# Notebook: a nanobody against a RelE family toxin from Rhodoluna limnophila

The surface covered by the binder is mostly helical. Two helical stretches, joined by a short loop, present a run of leucines edged with polar and acidic side chains, and one strand adds a tyrosine at the border. A partner here has to satisfy a greasy centre and a charged rim together. The target is a type II toxin-antitoxin system RelE family toxin, and the binder is a nanobody, a single antibody domain that makes contact mainly through three loops, CDR1 to CDR3.

Nothing here was measured in a lab: the structures were computed, and each swap's effect was called from a structure prediction model's score for the interface.

Target sequence: MPQYTVEYRASAQRALLTELPLKIALAAEAFINGPLRENPQRVGKKLGKEFSRLWSARLATYRIIYEIREEQIVIVVVDVRHRAHVYAARRITG

Starting binder sequence: QVQLVESGGGLVQAGGSLRLSCAASGAISSFHAMTWFRQAPGKEREFVAAVMISIDVTTYLPSVKGRFTISRDNAKNTVYLQMSSLKPEDTAVYYCGGRRKDSSSRKSDYEYWGQGTQVTVSS

The two are predicted to dock like this:
């Protein structure tokens, strides 16, 4: 089974380096490059409605928002945000 | 105890390029991230760029994005800041900083701190 390449949008990069608590940033890094990369459909769920191309995986009170590009075998991590803000339009397109 | 030493600063004409180096005395793989800050006389320290050590994720101050590139060489325990299209407003002392994976510090509280290297951009 081919292993996905992981890409990061600007909002995810800012979250991981400057915005998240260190413990969450480290846990996100480990999850993204382990379970998420190994099976992105298993570890997350599709978001509904206008965000139907996006997926969400749980990490404590945070969520990892990502897109799966099956033809290129790429996961694009869009953001890592608190669960209360998963459907906020801000930064998802960034 | 890991120590950080910046080098590569100097005087350069506007539009020119410089490459700064931040050499660590120990393995940088123990860091979550390393950063560059700068401070001009009479101004507060300003974040410039950061790189996550494990997966090479980066972020930049908006005014330098596209002109500066942060990178790392884990084998040499060194982080770089490639600066191009330099402007007089980039004149500052540039510092590198590091935050270890086992730190309980907030993201703004880097524990490891270099002496700085002066960058002067003349018009």

Residues are numbered sequentially along each chain as shown, not by an antibody scheme. In the starting model, binder His32 (CDR1) lay against target Leu22 and Leu26. From CDR2, Ala50, Val57 and Thr59 met Leu17, Met52 met Leu16 and Glu29, Ile55 met Tyr8, and Ser54 hydrogen-bonded to Glu29. Val57 also reached Tyr8 and Gln13. Framework Phe47 covered Thr18. From CDR3, Arg99 rested on Leu22, while Lys107 contacted Glu19 and hydrogen-bonded to its backbone. Each candidate below was built on the working design, meaning the best one so far.

## H32F

This candidate swapped His32, in CDR1, for phenylalanine. Against the target, the H32F form was predicted to perform better than the starting design, so it became the working design. His32 had touched target Leu22 and Leu26; Phe32 kept both and added Ala25. The likely reason is polarity: phenylalanine keeps an aromatic ring but is more hydrophobic than histidine, which suits a patch made of leucine and alanine.

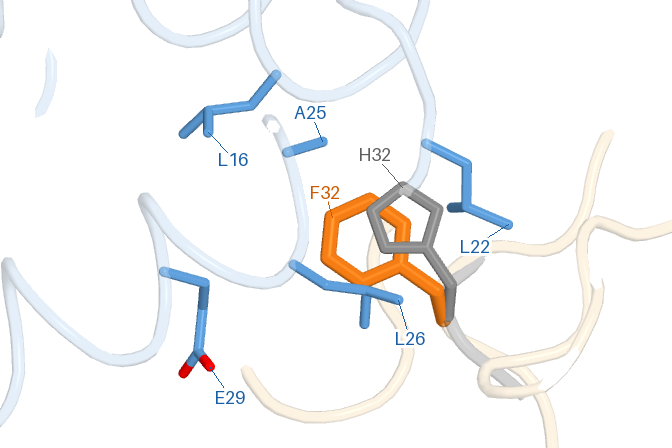
Close-up of H32F, with the old side chain in gray, the new one in orange and target residues Leu16, Leu22, Ala25, Leu26 and Glu29 in blue. These views use one predicted model apiece and draw its polar contacts as dashes; the text counts only contacts that most of the models share.

## I55L

This candidate swapped Ile55, in CDR2, for leucine. Its predicted binding strength seemed level with that of the working design, which stayed as it was. Ile55 had sat against target Tyr8, whereas Leu55 turned up against Glu29 and Asn33 instead. The two side chains are equally hydrophobic in character and have the same number of atoms, so one set of contacts may simply have paid for the other.

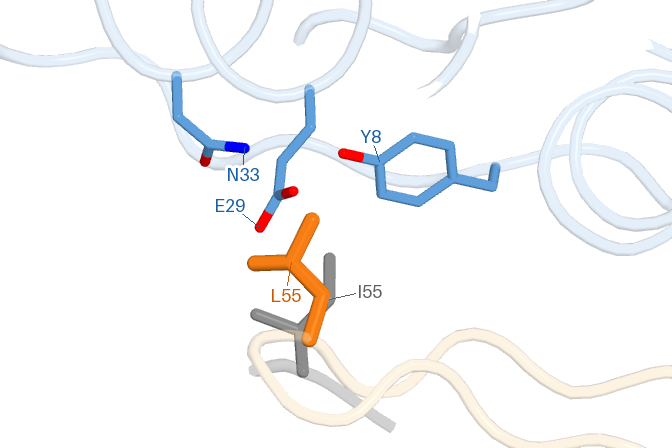
Close-up of I55L, with target residues Tyr8, Glu29 and Asn33 drawn.

## R100D

This candidate swapped Arg100, in CDR3, for aspartate. The variant was predicted to be a worse binder of the target than the working design, and it was set aside. Neither side chain had more than a marginal contact with target Leu22, so direct contact explains little. Nearby, binder Lys101 lost its hold on Leu26. The swap turned a positive charge negative, and a plausible inference is that this suits a surface carrying Glu19 and Glu29 less well.

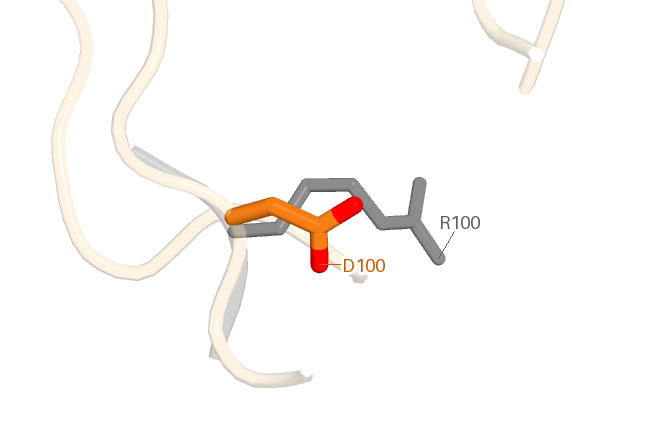
Close-up of R100D, where no target residue is close enough to be drawn.

## T58R and R100E

This candidate carried two swaps, Thr58 to arginine in CDR2 and Arg100 to glutamate in CDR3. The pair was modelled as associating with the target less readily than the working design, which was kept. Position 58 grazed target Gln13 and Leu17 before and after, and position 100 still only brushed Leu22. The contacts therefore do not account for the result. The charge reversal at 100 may have contributed, as it could have in R100D, but the pair does not show what T58R did alone.

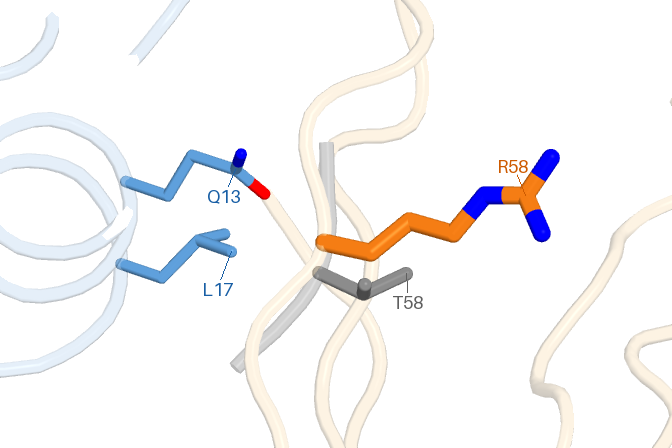
Close-up of T58R, with target residues Gln13 and Leu17 drawn.

## R100A and S105R

This candidate swapped Arg100 for alanine and Ser105 for arginine, both in CDR3. The computed binding call was weakened relative to the working design, and neither swap was carried forward. Alanine at 100 kept only the same faint touch on target Leu22, and position 105 had no lasting contact with the target in either form. The contacts leave the drop unexplained. One possibility is that a positive charge placed at 105 does not stand in for one at 100, though the two effects cannot be separated.

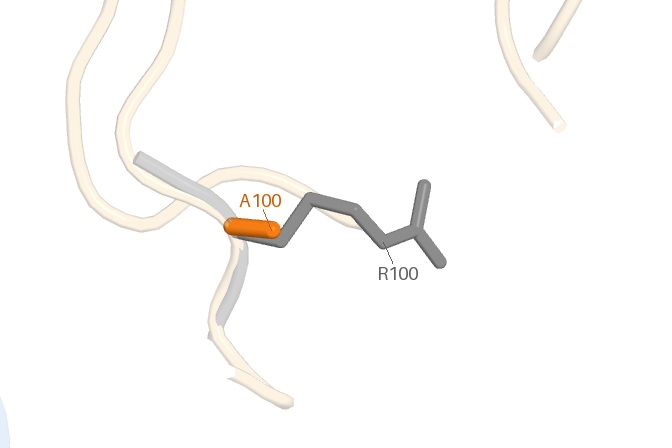
Close-up of R100A, where no target residue is close enough to be drawn.

## S103P

This candidate swapped Ser103, in CDR3, for proline. Predicted binding was down against the working design, so serine stayed. Ser103 had made only slight contact with target Leu22, and the model did not settle on a reliable position for Pro103. Proline restricts the backbone more than serine does, so the swap may have disturbed the loop rather than removed a valuable contact.

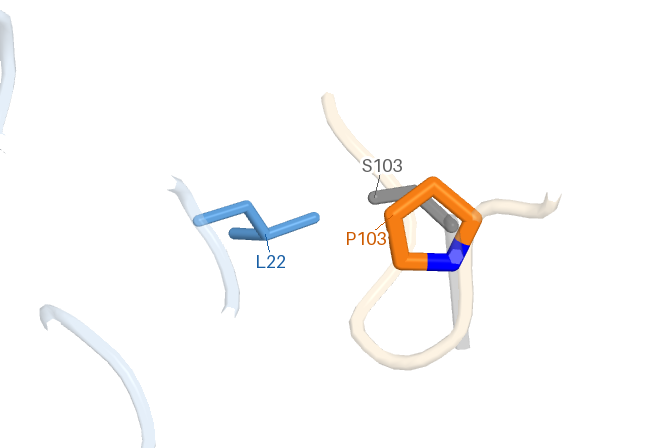
Close-up of S103P, with target residue Leu22 drawn.

## A50T and T58A

This candidate carried two CDR2 swaps, Ala50 to threonine and Thr58 to alanine. Against the target, the double variant was predicted to perform worse than the working design, which went on unchanged. Ala50 had lain against target Leu17, and Thr58 had lightly touched Gln13 and Leu17; neither new side chain was placed with confidence. Threonine is larger and more polar than alanine, which may suit the spot beside Leu17 less well. The drop belongs to the pair, however, and cannot be divided between them.

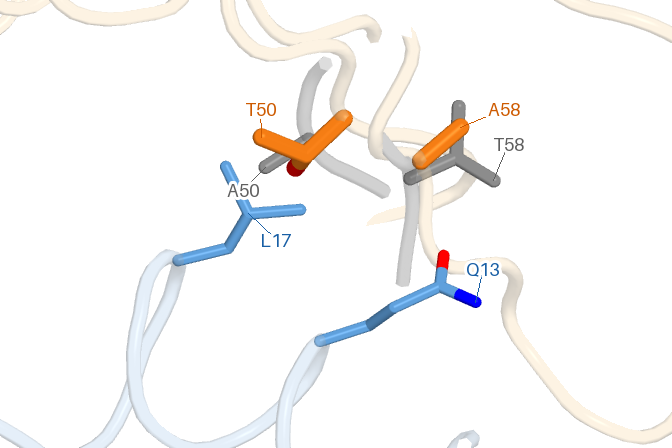
Close-up of T58A and A50T, with target residues Gln13 and Leu17 drawn.

## R100G

This candidate swapped Arg100, in CDR3, for glycine. Its predicted binding strength seemed far lower than that of the working design, and arginine was retained. The old side chain had barely met target Leu22, and the new residue had no dependable placement. So large a fall is not explained by the contact lost. Glycine removes the charged side chain altogether and gives the backbone more freedom, which may have unsettled the loop.

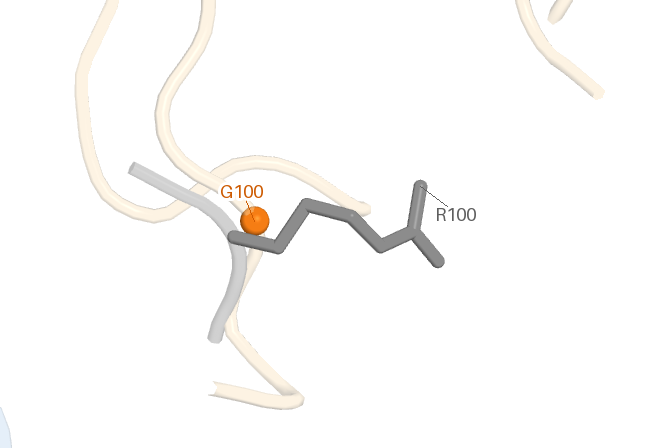
Close-up of R100G, where no target residue is close enough to be drawn.

## R100L

This candidate swapped Arg100, in CDR3, for leucine. The variant was predicted to be a worse binder of the target than the working design, and it went no further. Arg100's touch on target Leu22 was slight, and Leu100 was not positioned reliably. A hydrophobic side chain might have been expected to suit a leucine-rich surface, but no such benefit appeared. The loss of positive charge is one reading consistent with the other swaps at this position.

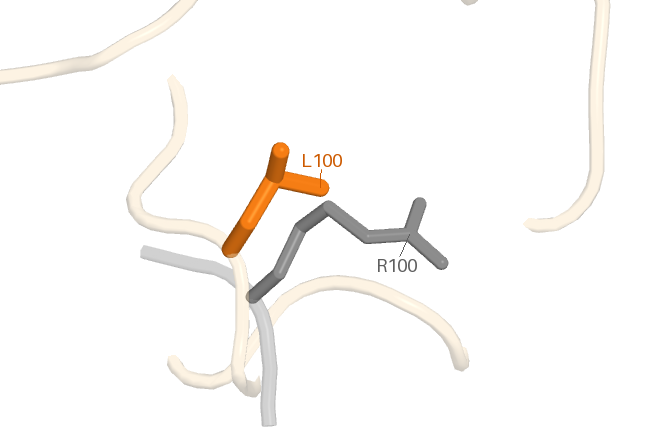
Close-up of R100L, where no target residue is close enough to be drawn.

## R100T and S103R

This candidate carried two CDR3 swaps, Arg100 to threonine and Ser103 to arginine. It was modelled as associating with the target less readily than the working design, which was kept. Thr100 grazed target Leu22 much as Arg100 had, while Arg103 lost the slight touch that Ser103 had made there. The overall charge was preserved but its place in the loop was not, which may matter. The pair cannot show which swap did the harm.

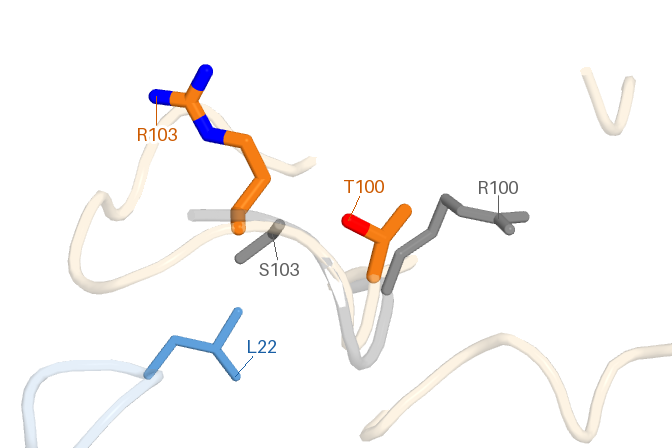
Close-up of S103R and R100T, with target residue Leu22 drawn.

## K101R

This candidate swapped Lys101, in CDR3, for arginine. The computed binding call was improved relative to the working design, and Arg101 was carried forward. Lys101 had rested on target Leu26; Arg101 kept that contact and added a salt bridge with Glu29. Elsewhere, binder Arg99 gained a hydrogen bond to the backbone of Leu20, while Met52 gave up Leu16. The simplest inference is that the new pairing of opposite charges helped.

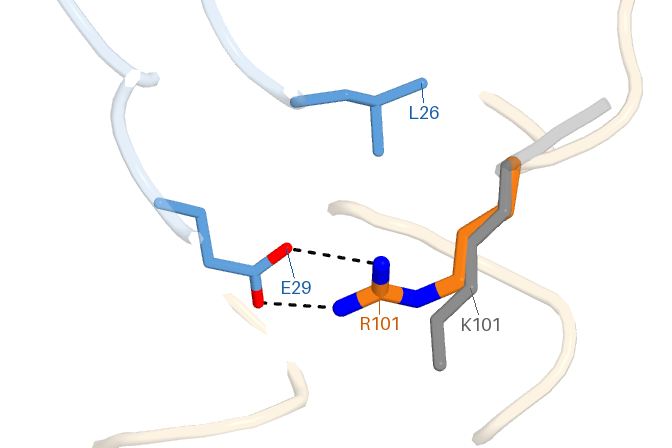
Close-up of K101R, with target residues Leu26 and Glu29 drawn.

## F32L

This candidate swapped Phe32, in CDR1, for leucine. Predicted binding was far down against the working design, so phenylalanine stayed. Phe32 had been in contact with target Leu22, Ala25, Leu26 and Glu29, and Leu32 found no trustworthy position. Leucine is hydrophobic too, so greasiness alone does not seem to be enough; the flat aromatic ring probably matters here.

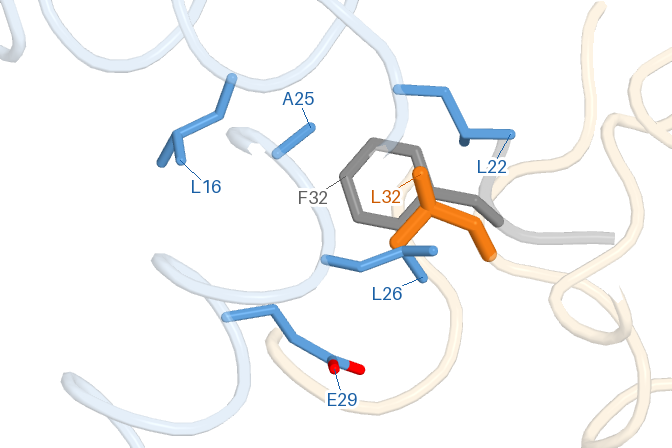
Close-up of F32L, with target residues Leu16, Leu22, Ala25, Leu26 and Glu29 drawn.

## R99F and S103I

This candidate carried two CDR3 swaps, Arg99 to phenylalanine and Ser103 to isoleucine. Against the target, the double variant was predicted to perform far worse than the working design, which remained in place. Arg99 had rested on target Leu22 and hydrogen-bonded to the backbone of Leu20, while Ser103 had only skimmed Leu22. Neither replacement was placed with confidence. Phenylalanine's side chain cannot form that hydrogen bond, a likely part of the cost, although S103I may share the blame.

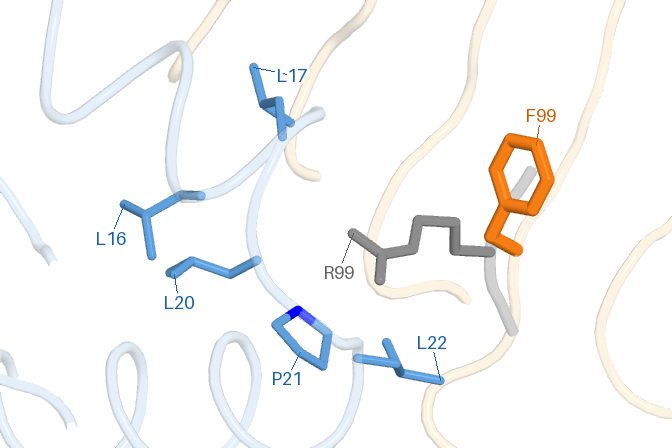
Close-up of R99F, the variant laid onto the earlier design's pose, with target residues Leu16, Leu17, Leu20, Pro21 and Leu22 drawn.

## R100S

This candidate swapped Arg100, in CDR3, for serine. Its predicted binding strength seemed far lower than that of the working design, and arginine was retained. Serine made the same marginal contact with target Leu22, and binder Phe32 even gained Leu16. The contacts thus give no reason for the fall. Serine is small and uncharged, so the missing positive charge is again a possible cause.

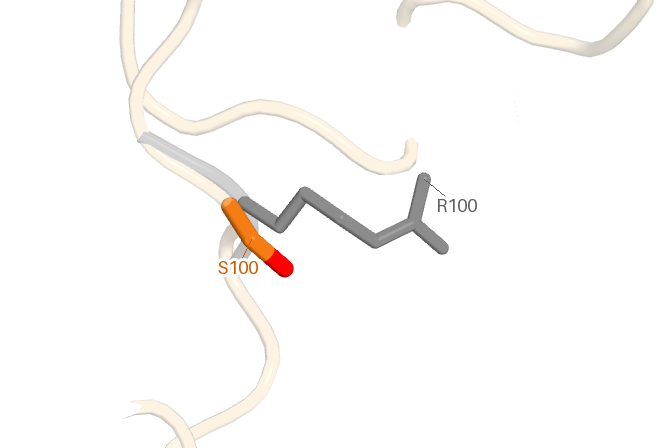
Close-up of R100S, where no target residue is close enough to be drawn.

## R100Y

This candidate swapped Arg100, in CDR3, for tyrosine. The variant was predicted to be a worse binder of the target than the working design, and it was not kept. Tyr100 still only grazed target Leu22. Two hydrogen bonds from neighbours disappeared, from binder Arg99 to the backbone of Leu20 and from Tyr110 to the backbone of Leu17. Size without positive charge apparently did not replace arginine.

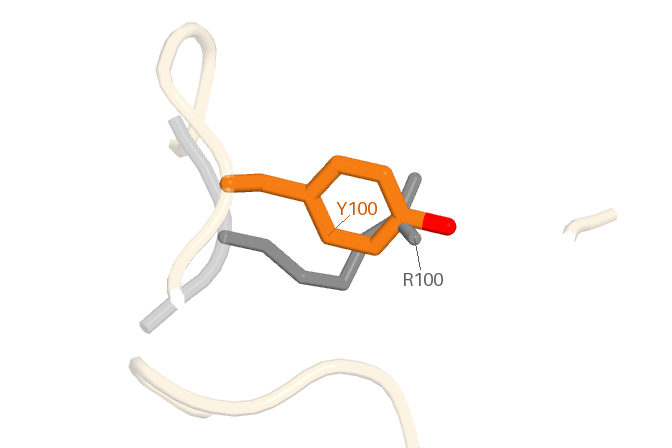
Close-up of R100Y, where no target residue is close enough to be drawn.

## V57I and S108N

This candidate carried two swaps, Val57 to isoleucine in CDR2 and Ser108 to asparagine in CDR3. The pair was modelled as associating with the target more readily than the working design, and both were carried forward. Val57 had met target Tyr8, Gln13 and Leu17; Ile57 kept the first two and met Leu16 in place of Leu17. Ser108 had only faint contacts, whereas Asn108 lay against Glu19 and hydrogen-bonded to the backbone of Thr18 and Glu19. The backbone of binder Thr58 also gained a hydrogen bond to Gln13. Asparagine's polar side chain probably helped, but the swaps were never separated, so the credit is shared.

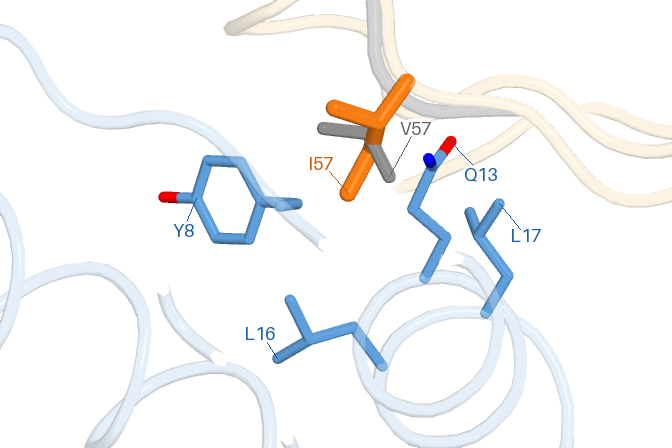
Close-up of V57I, with target residues Tyr8, Gln13, Leu16 and Leu17 drawn.

## The best design

The last working design was the best overall, carrying H32F, V57I, K101R and S108N. It was predicted to bind far better than the starting design, with a confidently modelled interface. Whether it binds in reality is unknown.

Final binder sequence: QVQLVESGGGLVQAGGSLRLSCAASGAISSFFAMTWFRQAPGKEREFVAAVMISIDITTYLPSVKGRFTISRDNAKNTVYLQMSSLKPEDTAVYYCGGRRRDSSSRKNDYEYWGQGTQVTVSS

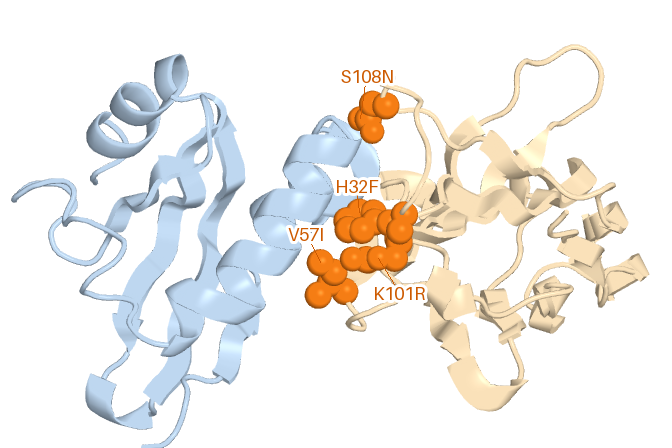
The whole final complex, with the target in pale blue, the binder in pale orange and the side chains that differ from the start as orange spheres.

## What this target wants from a binder

The predictions favor an aromatic, hydrophobic side chain at binder position 32, over target Leu22, Ala25 and Leu26. Phenylalanine ranked above histidine, and leucine fell far behind phenylalanine.

At position 101 they favor arginine over lysine, since it can cover Leu26 and also pair with Glu29. Position 100 favors arginine too: every replacement tried, alone or in company, ranked lower. Its direct contact is slight, so the cause remains uncertain, with positive charge the leading guess.

In CDR2, modest hydrophobic side chains suit the border with Tyr8 and the leucines. Isoleucine and leucine were equivalent at 55, and isoleucine at 57 belonged to a winning pair. Asparagine at 108, from that same pair, suggests value in a polar side chain that reaches the backbone of Thr18 and Glu19.

The predictions advise against proline at 103, and against removing the positive charge at 100. They also give reason for caution about replacing Arg99 or Ala50, though each was tested only alongside another swap. The broader lesson is to match the greasy helix centre with an aromatic ring, meet the acidic rim with arginine, and leave a sensitive loop residue alone even when it seems to touch very little.